# Side-chain requirements of an antibody Fv directed at a DUF2922 protein

The site studied here posed a problem of mixed chemistry: helices bearing hydrophobic side chains lay beside a loop and a run of acidic residues. A binder had to cover the greasy surface while accommodating carboxylates, which are costly to remove from water. The target was a DUF2922 domain-containing protein from Lactobacillales, possibly a single domain of it.

Target sequence: MKLTNNQIFAVNGVLSELVNEKLTGSFKFKLFKTKAELERAIEIVQKALEGVVDEEEVTEIAEQTQDLNIELLTEAELEPLPLSMAQLVLLQAIIKEGDK

Starting Fv: VH: QVQLQQSDAELVKPGASVKISCKASGYTSPFSAVHWAKQKPEQGLEWIGYIFPINDGAKYNEKFKGKATLTADKSSSTAYMQLNSLTSEDSAVYFCKREGSAHWGQGTTLTVSS VL: DIQMTQSPASLSVSVGETVTITCRASENVGNKLAWYQQKQGKSPQLLVYAASNLADGVPSRFSGSGSGTQYSLKINSLQSEDFGSYYCQHTIGKSRTFGGGTRLEIK

Residues were numbered sequentially along each chain, not by an antibody convention. All structures were modelled, and every effect on binding was judged from how a structure predictor scored the interface, without measurement. A script chose the substitutions, and each variant was built on and compared with the baseline, the best design up to that point.

## 1. Heavy-chain F31I

Heavy-chain F31, in CDR-H1, lay among target N5, N6, F9, V45, L49, V58 and A62. The variant ranked worse. Isoleucine reached only N6, F9 and A62, and heavy-chain S29 lost its hydrogen bond to target N6. The shorter, branched side chain probably could not fill the space occupied by the ring.

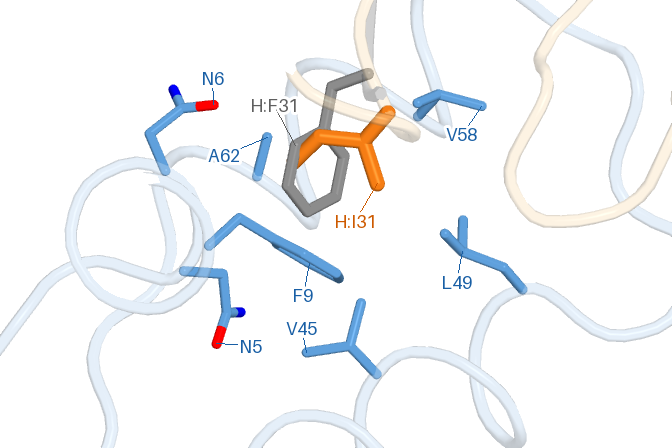
Heavy-chain F31I among target N5, N6, F9, V45, L49, V58 and A62, with the old side chain gray, the new one orange and target residues blue. Each close-up shows one of several predicted models, with close polar atoms joined by dashes; the text counts only contacts that most of the models share.

## 2. Heavy-chain F52G + E99H

Heavy-chain F52 (CDR-H2) rested on target E55 and V58, while E99 (CDR-H3) sat close to the like charge of E55. The pair was predicted to be tolerated, with little change, and was not retained. Histidine hydrogen-bonded to E55, as did heavy-chain H35, but glycine made no steady contact. Relief of repulsion may have offset the lost packing.

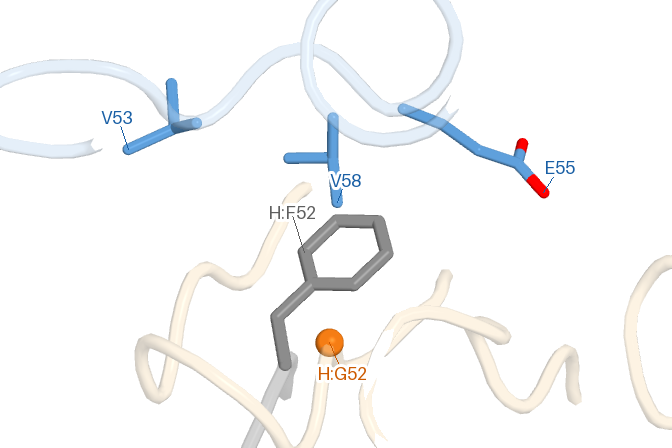
Heavy-chain F52G with target V53, E55 and V58.

## 3. Heavy-chain P30W + G57F

Heavy-chain P30 touched target F9, and G57 grazed target V52 and V53. The variant was a far poorer predicted binder. It could not be placed confidently on the target, so no contacts explained the result. Either ring may have crowded the interface or distorted its loop.

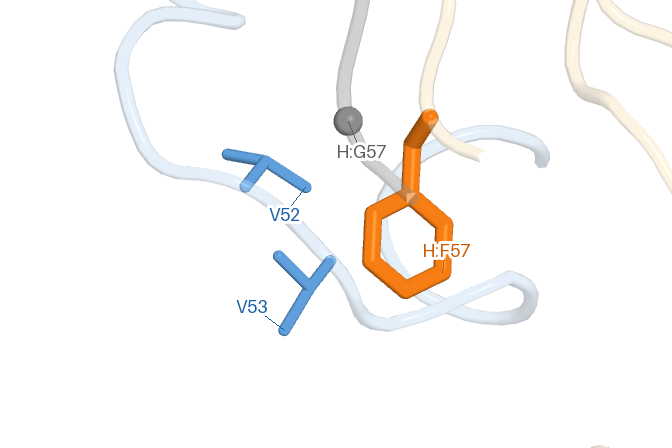
Heavy-chain G57F beside target V52 and V53.

## 4. Heavy-chain F31I + A58L

Heavy-chain F31 occupied the pocket around target F9, whereas A58 only brushed target V53. This combination ranked far worse. Isoleucine kept just F9 and A62, and leucine remained peripheral. The drop exceeded that of F31I alone, implicating A58L, although its own contacts suggested no reason.

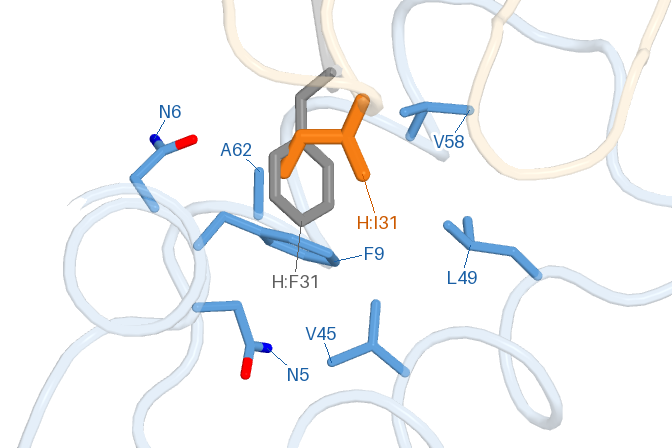
Heavy-chain F31I with target N5, N6, F9, V45, L49, V58 and A62.

## 5. Light-chain K94N

Light-chain K94, in CDR-L3, lay against target D54 and formed a salt bridge with it. The variant was superior by the score and became the baseline. Asparagine hydrogen-bonded to both D54 and the backbone of target E55. A short amide may have suited this edge better than a flexible lysine, since exposed salt bridges often contribute little.

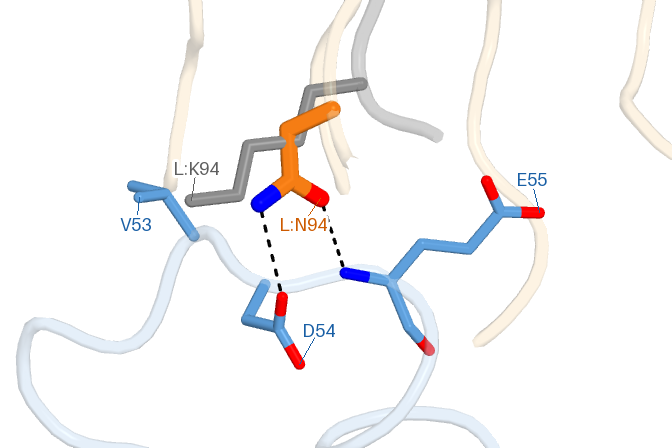
Light-chain K94N beside target V53, D54 and E55.

## 6. Heavy-chain S29G + light-chain R96Y

Heavy-chain S29 hydrogen-bonded to target N6, and light-chain R96 formed a salt bridge with target E55. Replacing both was predicted to be severely damaging. Glycine lost the contact, and tyrosine offered E55 only a neutral hydrogen bond. Either loss could have been responsible.

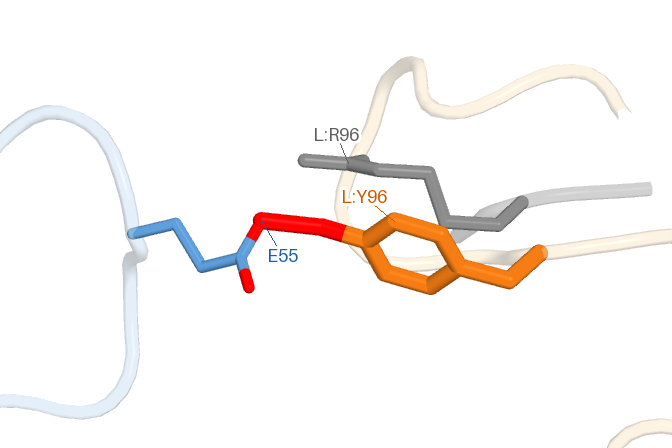
Light-chain R96Y facing target E55.

## 7. Heavy-chain A33S + F52I

Heavy-chain A33 had no steady contact, while F52 lay across target V53, D54, E55 and V58. The variant was a better predicted binder, and both substitutions were carried forward. Serine hydrogen-bonded to E55, and isoleucine touched only V58. Heavy-chain H35 also bonded to E55, and Y50 settled against it. Removing the ring plausibly let polar groups gather around the carboxylate, though neither substitution was tested alone.

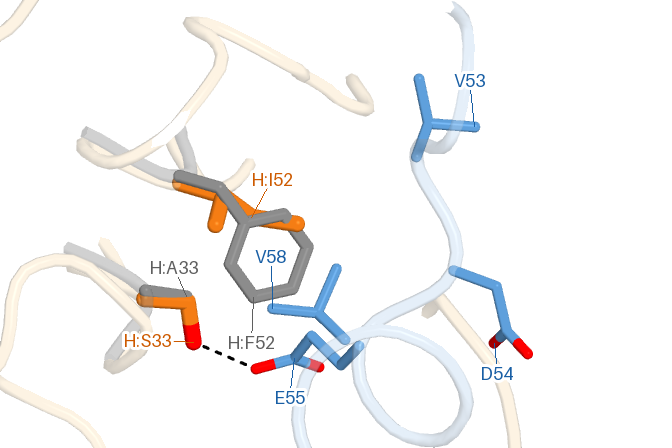
Heavy-chain A33S and F52I with target V53, D54, E55 and V58.

## 8. Heavy-chain Y50K

Heavy-chain Y50 hydrogen-bonded to the backbone of target V53 and leaned on E55. Lysine was inferior by the score. It kept both contacts and added a salt bridge to E55, but heavy-chain H35 lost its bond to that residue and S33 its packing. The new charge apparently did not repay the disturbance to its neighbours.

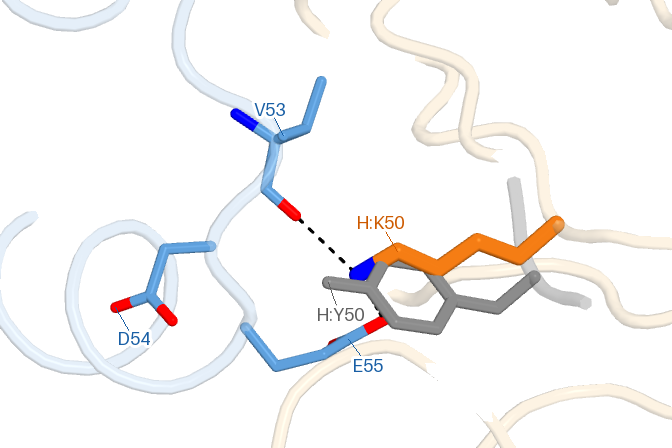
Heavy-chain Y50K near target V53, D54 and E55.

## 9. Heavy-chain S29K + N55G

Heavy-chain S29 bonded to target N6, while N55 touched target L49 and hydrogen-bonded to the backbone of L49 and V52. The variant ranked far worse. Lysine found no steady partner, and glycine made only a main-chain bond to target G51. Losing polar anchors on both sides of the pocket probably loosened the fit.

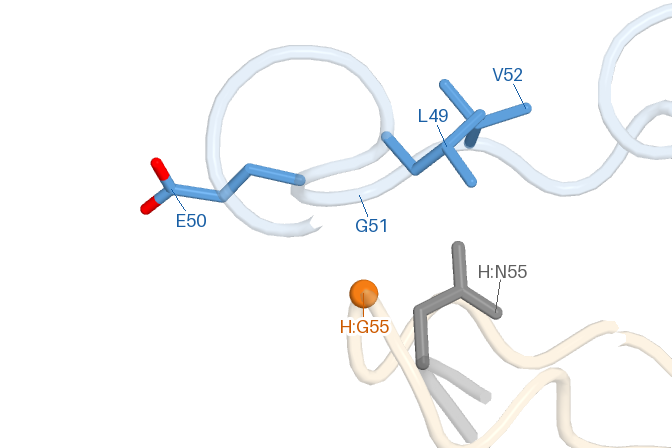
Heavy-chain N55G beside target L49, E50, G51 and V52.

## 10. Heavy-chain A58V + E99D

Heavy-chain A58 skirted target V53, and E99 still faced the like charge of target E55. The variant ranked about the same, leaving the baseline unchanged. Valine stayed marginal, and aspartate presumably preserved the repulsion.

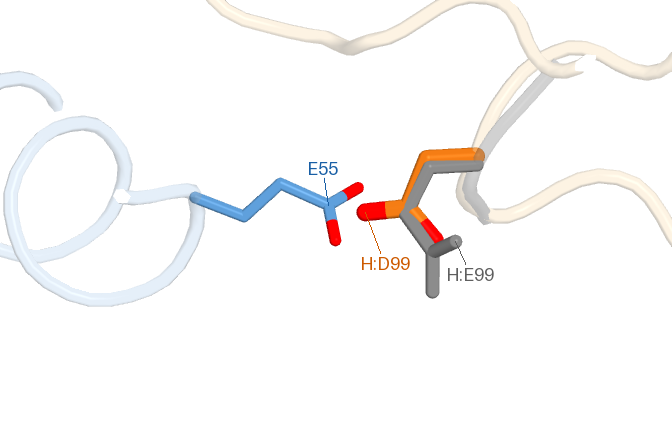
Heavy-chain E99D near target E55.

## 11. Heavy-chain P30L + I54K

Heavy-chain P30 and I54 both contacted target F9, and I54 also met target L49. The pair was predicted to be highly damaging. No reliable binding mode emerged. A charge against hydrophobic surface was one possible cause, and loss of proline's hold on the loop was another.

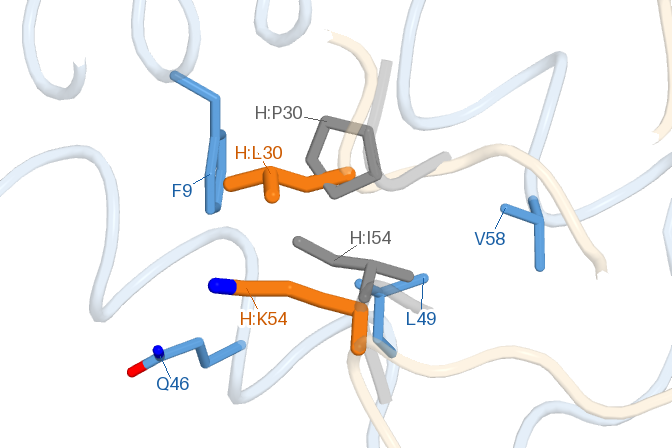
Heavy-chain P30L and I54K with target F9, Q46, L49 and V58.

## 12. Heavy-chain S32D + E99Q

Heavy-chain S32 made no steady contact, and E99 remained near target E55. These substitutions were predicted to be advantageous and entered the baseline together. Glutamine lay against E55 and hydrogen-bonded to target T59, whereas D32 stayed clear of the target. Exchanging a repelling acid for a similarly sized amide was the likelier explanation, but an indirect effect of D32 could not be excluded.

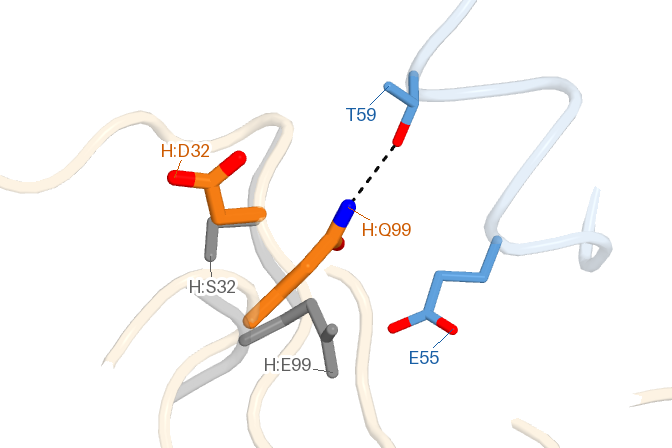
Heavy-chain S32D and E99Q with target E55 and T59.

## 13. Heavy-chain Y27K + I52S

Heavy-chain Y27 covered target A10 and L90, and I52 touched target V58. The result was a poorer predicted binder. Lysine made no steady contact and serine scarcely reached V58, while heavy-chain P30 and F31 lost target F9 and L49, respectively. Reduced hydrophobic coverage was the probable cost.

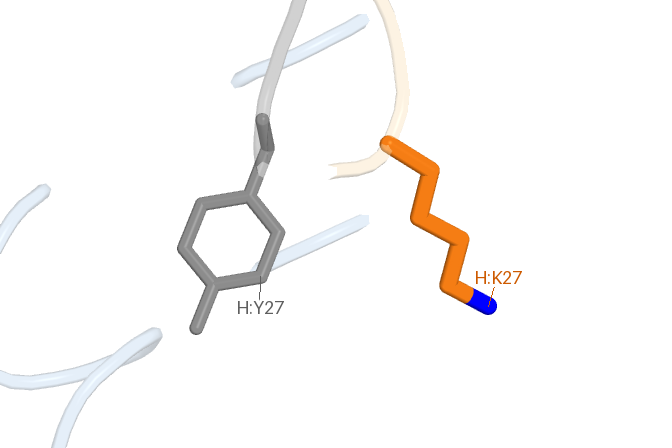
Heavy-chain Y27K, with the old binder laid onto the new pose and no target residue close enough to be drawn.

## 14. Heavy-chain F31L + Y50K

Heavy-chain F31 filled its pocket, and Y50 now bonded to the backbone of target V53 and E55. The variant was inferior by the score. Leucine reached only target F9, V58 and A62, while lysine again formed a salt bridge with E55. Heavy-chain S29, I52 and I54 lost contacts, and Y27 gained some, suggesting a shifted fit. Because Y50K had already ranked worse alone, leucine's share was uncertain.

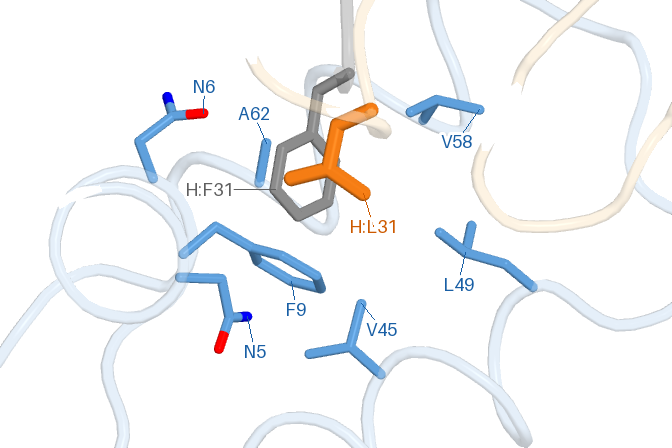
Heavy-chain F31L among target N5, N6, F9, V45, L49, V58 and A62.

## 15. Heavy-chain N55Y + light-chain R96Y

Heavy-chain N55 bonded to the backbone of target L49 and V52, and light-chain R96 paired with target E55. The double substitution ranked worse. Heavy-chain Y55 bonded to the backbone of V52 and V53 and touched V58, but F31 lost L49. Light-chain Y96 again made only a hydrogen bond to E55. The added packing seemingly did not make up for the lost interactions.

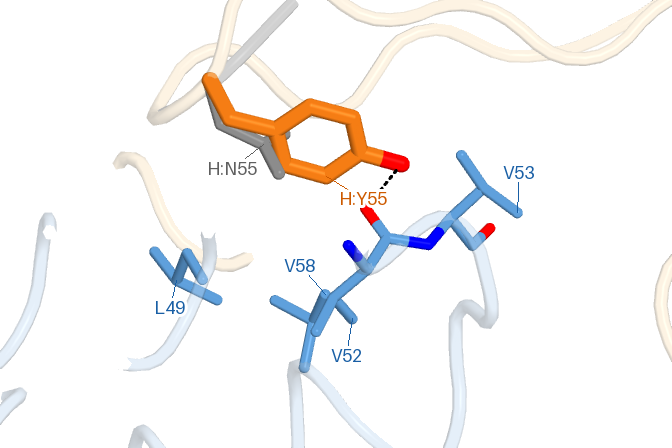
Heavy-chain N55Y with target L49, V52, V53 and V58.

## 16. Heavy-chain F31D + light-chain K32G

Heavy-chain F31 sat in the largely hydrophobic pocket, and light-chain K32 (CDR-L1) formed a salt bridge with target E56. The variant was far inferior by the score. Aspartate touched only target A62, glycine made no steady contact, and heavy-chain Q99 lost target T59. A small, charged side chain probably suited the pocket badly, though the missing salt bridge may also have mattered.

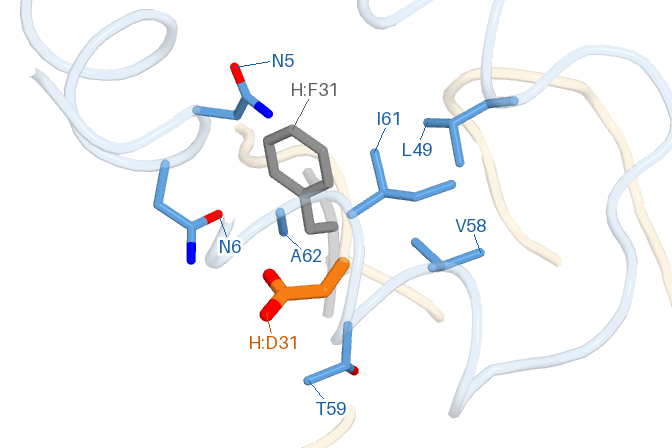
Heavy-chain F31D with target N5, N6, L49, V58, T59, I61 and A62.

## 17. Heavy-chain F31I + Q99N

Heavy-chain F31 spanned the pocket from target N5 to A62, while Q99 touched target E55 and bonded to T59. The variant was a much poorer predicted binder. Isoleucine retained only target F9 and A62, and asparagine bonded to E55 in place of T59. The shorter amide may have compounded the cost of an underfilled pocket.

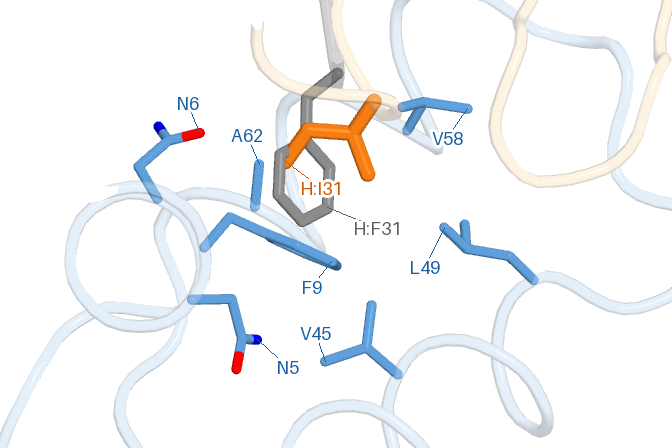
Heavy-chain F31I beside target N5, N6, F9, V45, L49, V58 and A62.

## 18. Heavy-chain S33K

Heavy-chain S33 lay against target E55 and hydrogen-bonded to it. Lysine was predicted to be very damaging. It formed a salt bridge with E55, but heavy-chain H35 and Y50 both lost their contacts with that residue. As at position 50, a long cation appeared to disrupt the groups already arranged around the carboxylate.

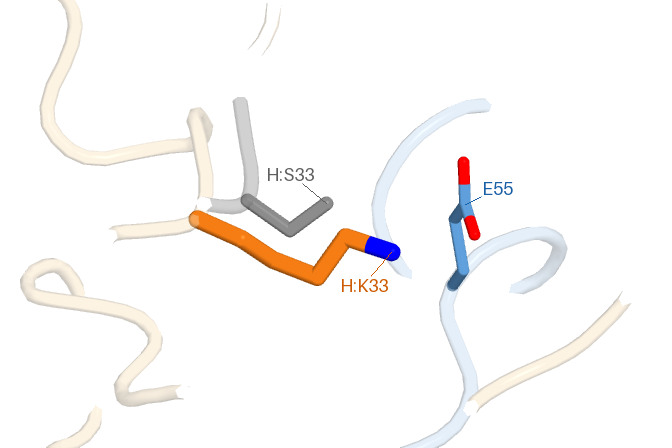
Heavy-chain S33K facing target E55.

## The best design and the requirements of the site

Variant 12 was the best design and ranked far better than the start, with a confidently predicted interface. It carried heavy-chain S32D + A33S + F52I + E99Q and light-chain K94N, although N94 no longer showed a steady target contact in this model.

Final Fv: VH: QVQLQQSDAELVKPGASVKISCKASGYTSPFDSVHWAKQKPEQGLEWIGYIIPINDGAKYNEKFKGKATLTADKSSSTAYMQLNSLTSEDSAVYFCKRQGSAHWGQGTTLTVSS VL: DIQMTQSPASLSVSVGETVTITCRASENVGNKLAWYQQKQGKSPQLLVYAASNLADGVPSRFSGSGSGTQYSLKINSLQSEDFGSYYCQHTIGNSRTFGGGTRLEIK

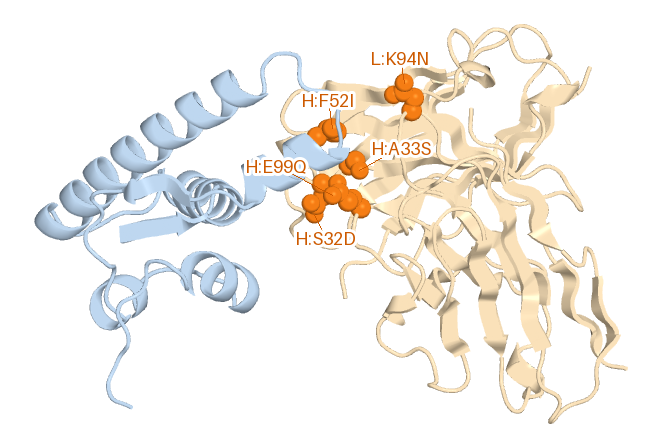
The whole final complex, with the target pale blue, the binder pale orange and side chains differing from the start as orange spheres.

On the hydrophobic part of the site, the predictions favored phenylalanine at heavy-chain 31, filling the pocket lined by target F9, V45, L49, V58 and A62. Heavy-chain Y27, P30, I52 and I54 supplied the surrounding nonpolar cover, and the small polar S29 and N55 anchored its edges. Evidence for these supporting positions came only from paired substitutions.

Around target E55, the predictions favored a mostly neutral network: serine at heavy-chain 33, histidine at 35, tyrosine at 50 and glutamine at 99. The best design kept salt bridges from light-chain R96 to target E55, light-chain K32 to target E56 and heavy-chain K59 to target D54, while asparagine was preferred to lysine at light-chain 94. The predictions argued against smaller or charged residues at heavy-chain 31, probably against an acid at 99, and against lysine at 33 or 50, where a new salt bridge came at the expense of existing contacts.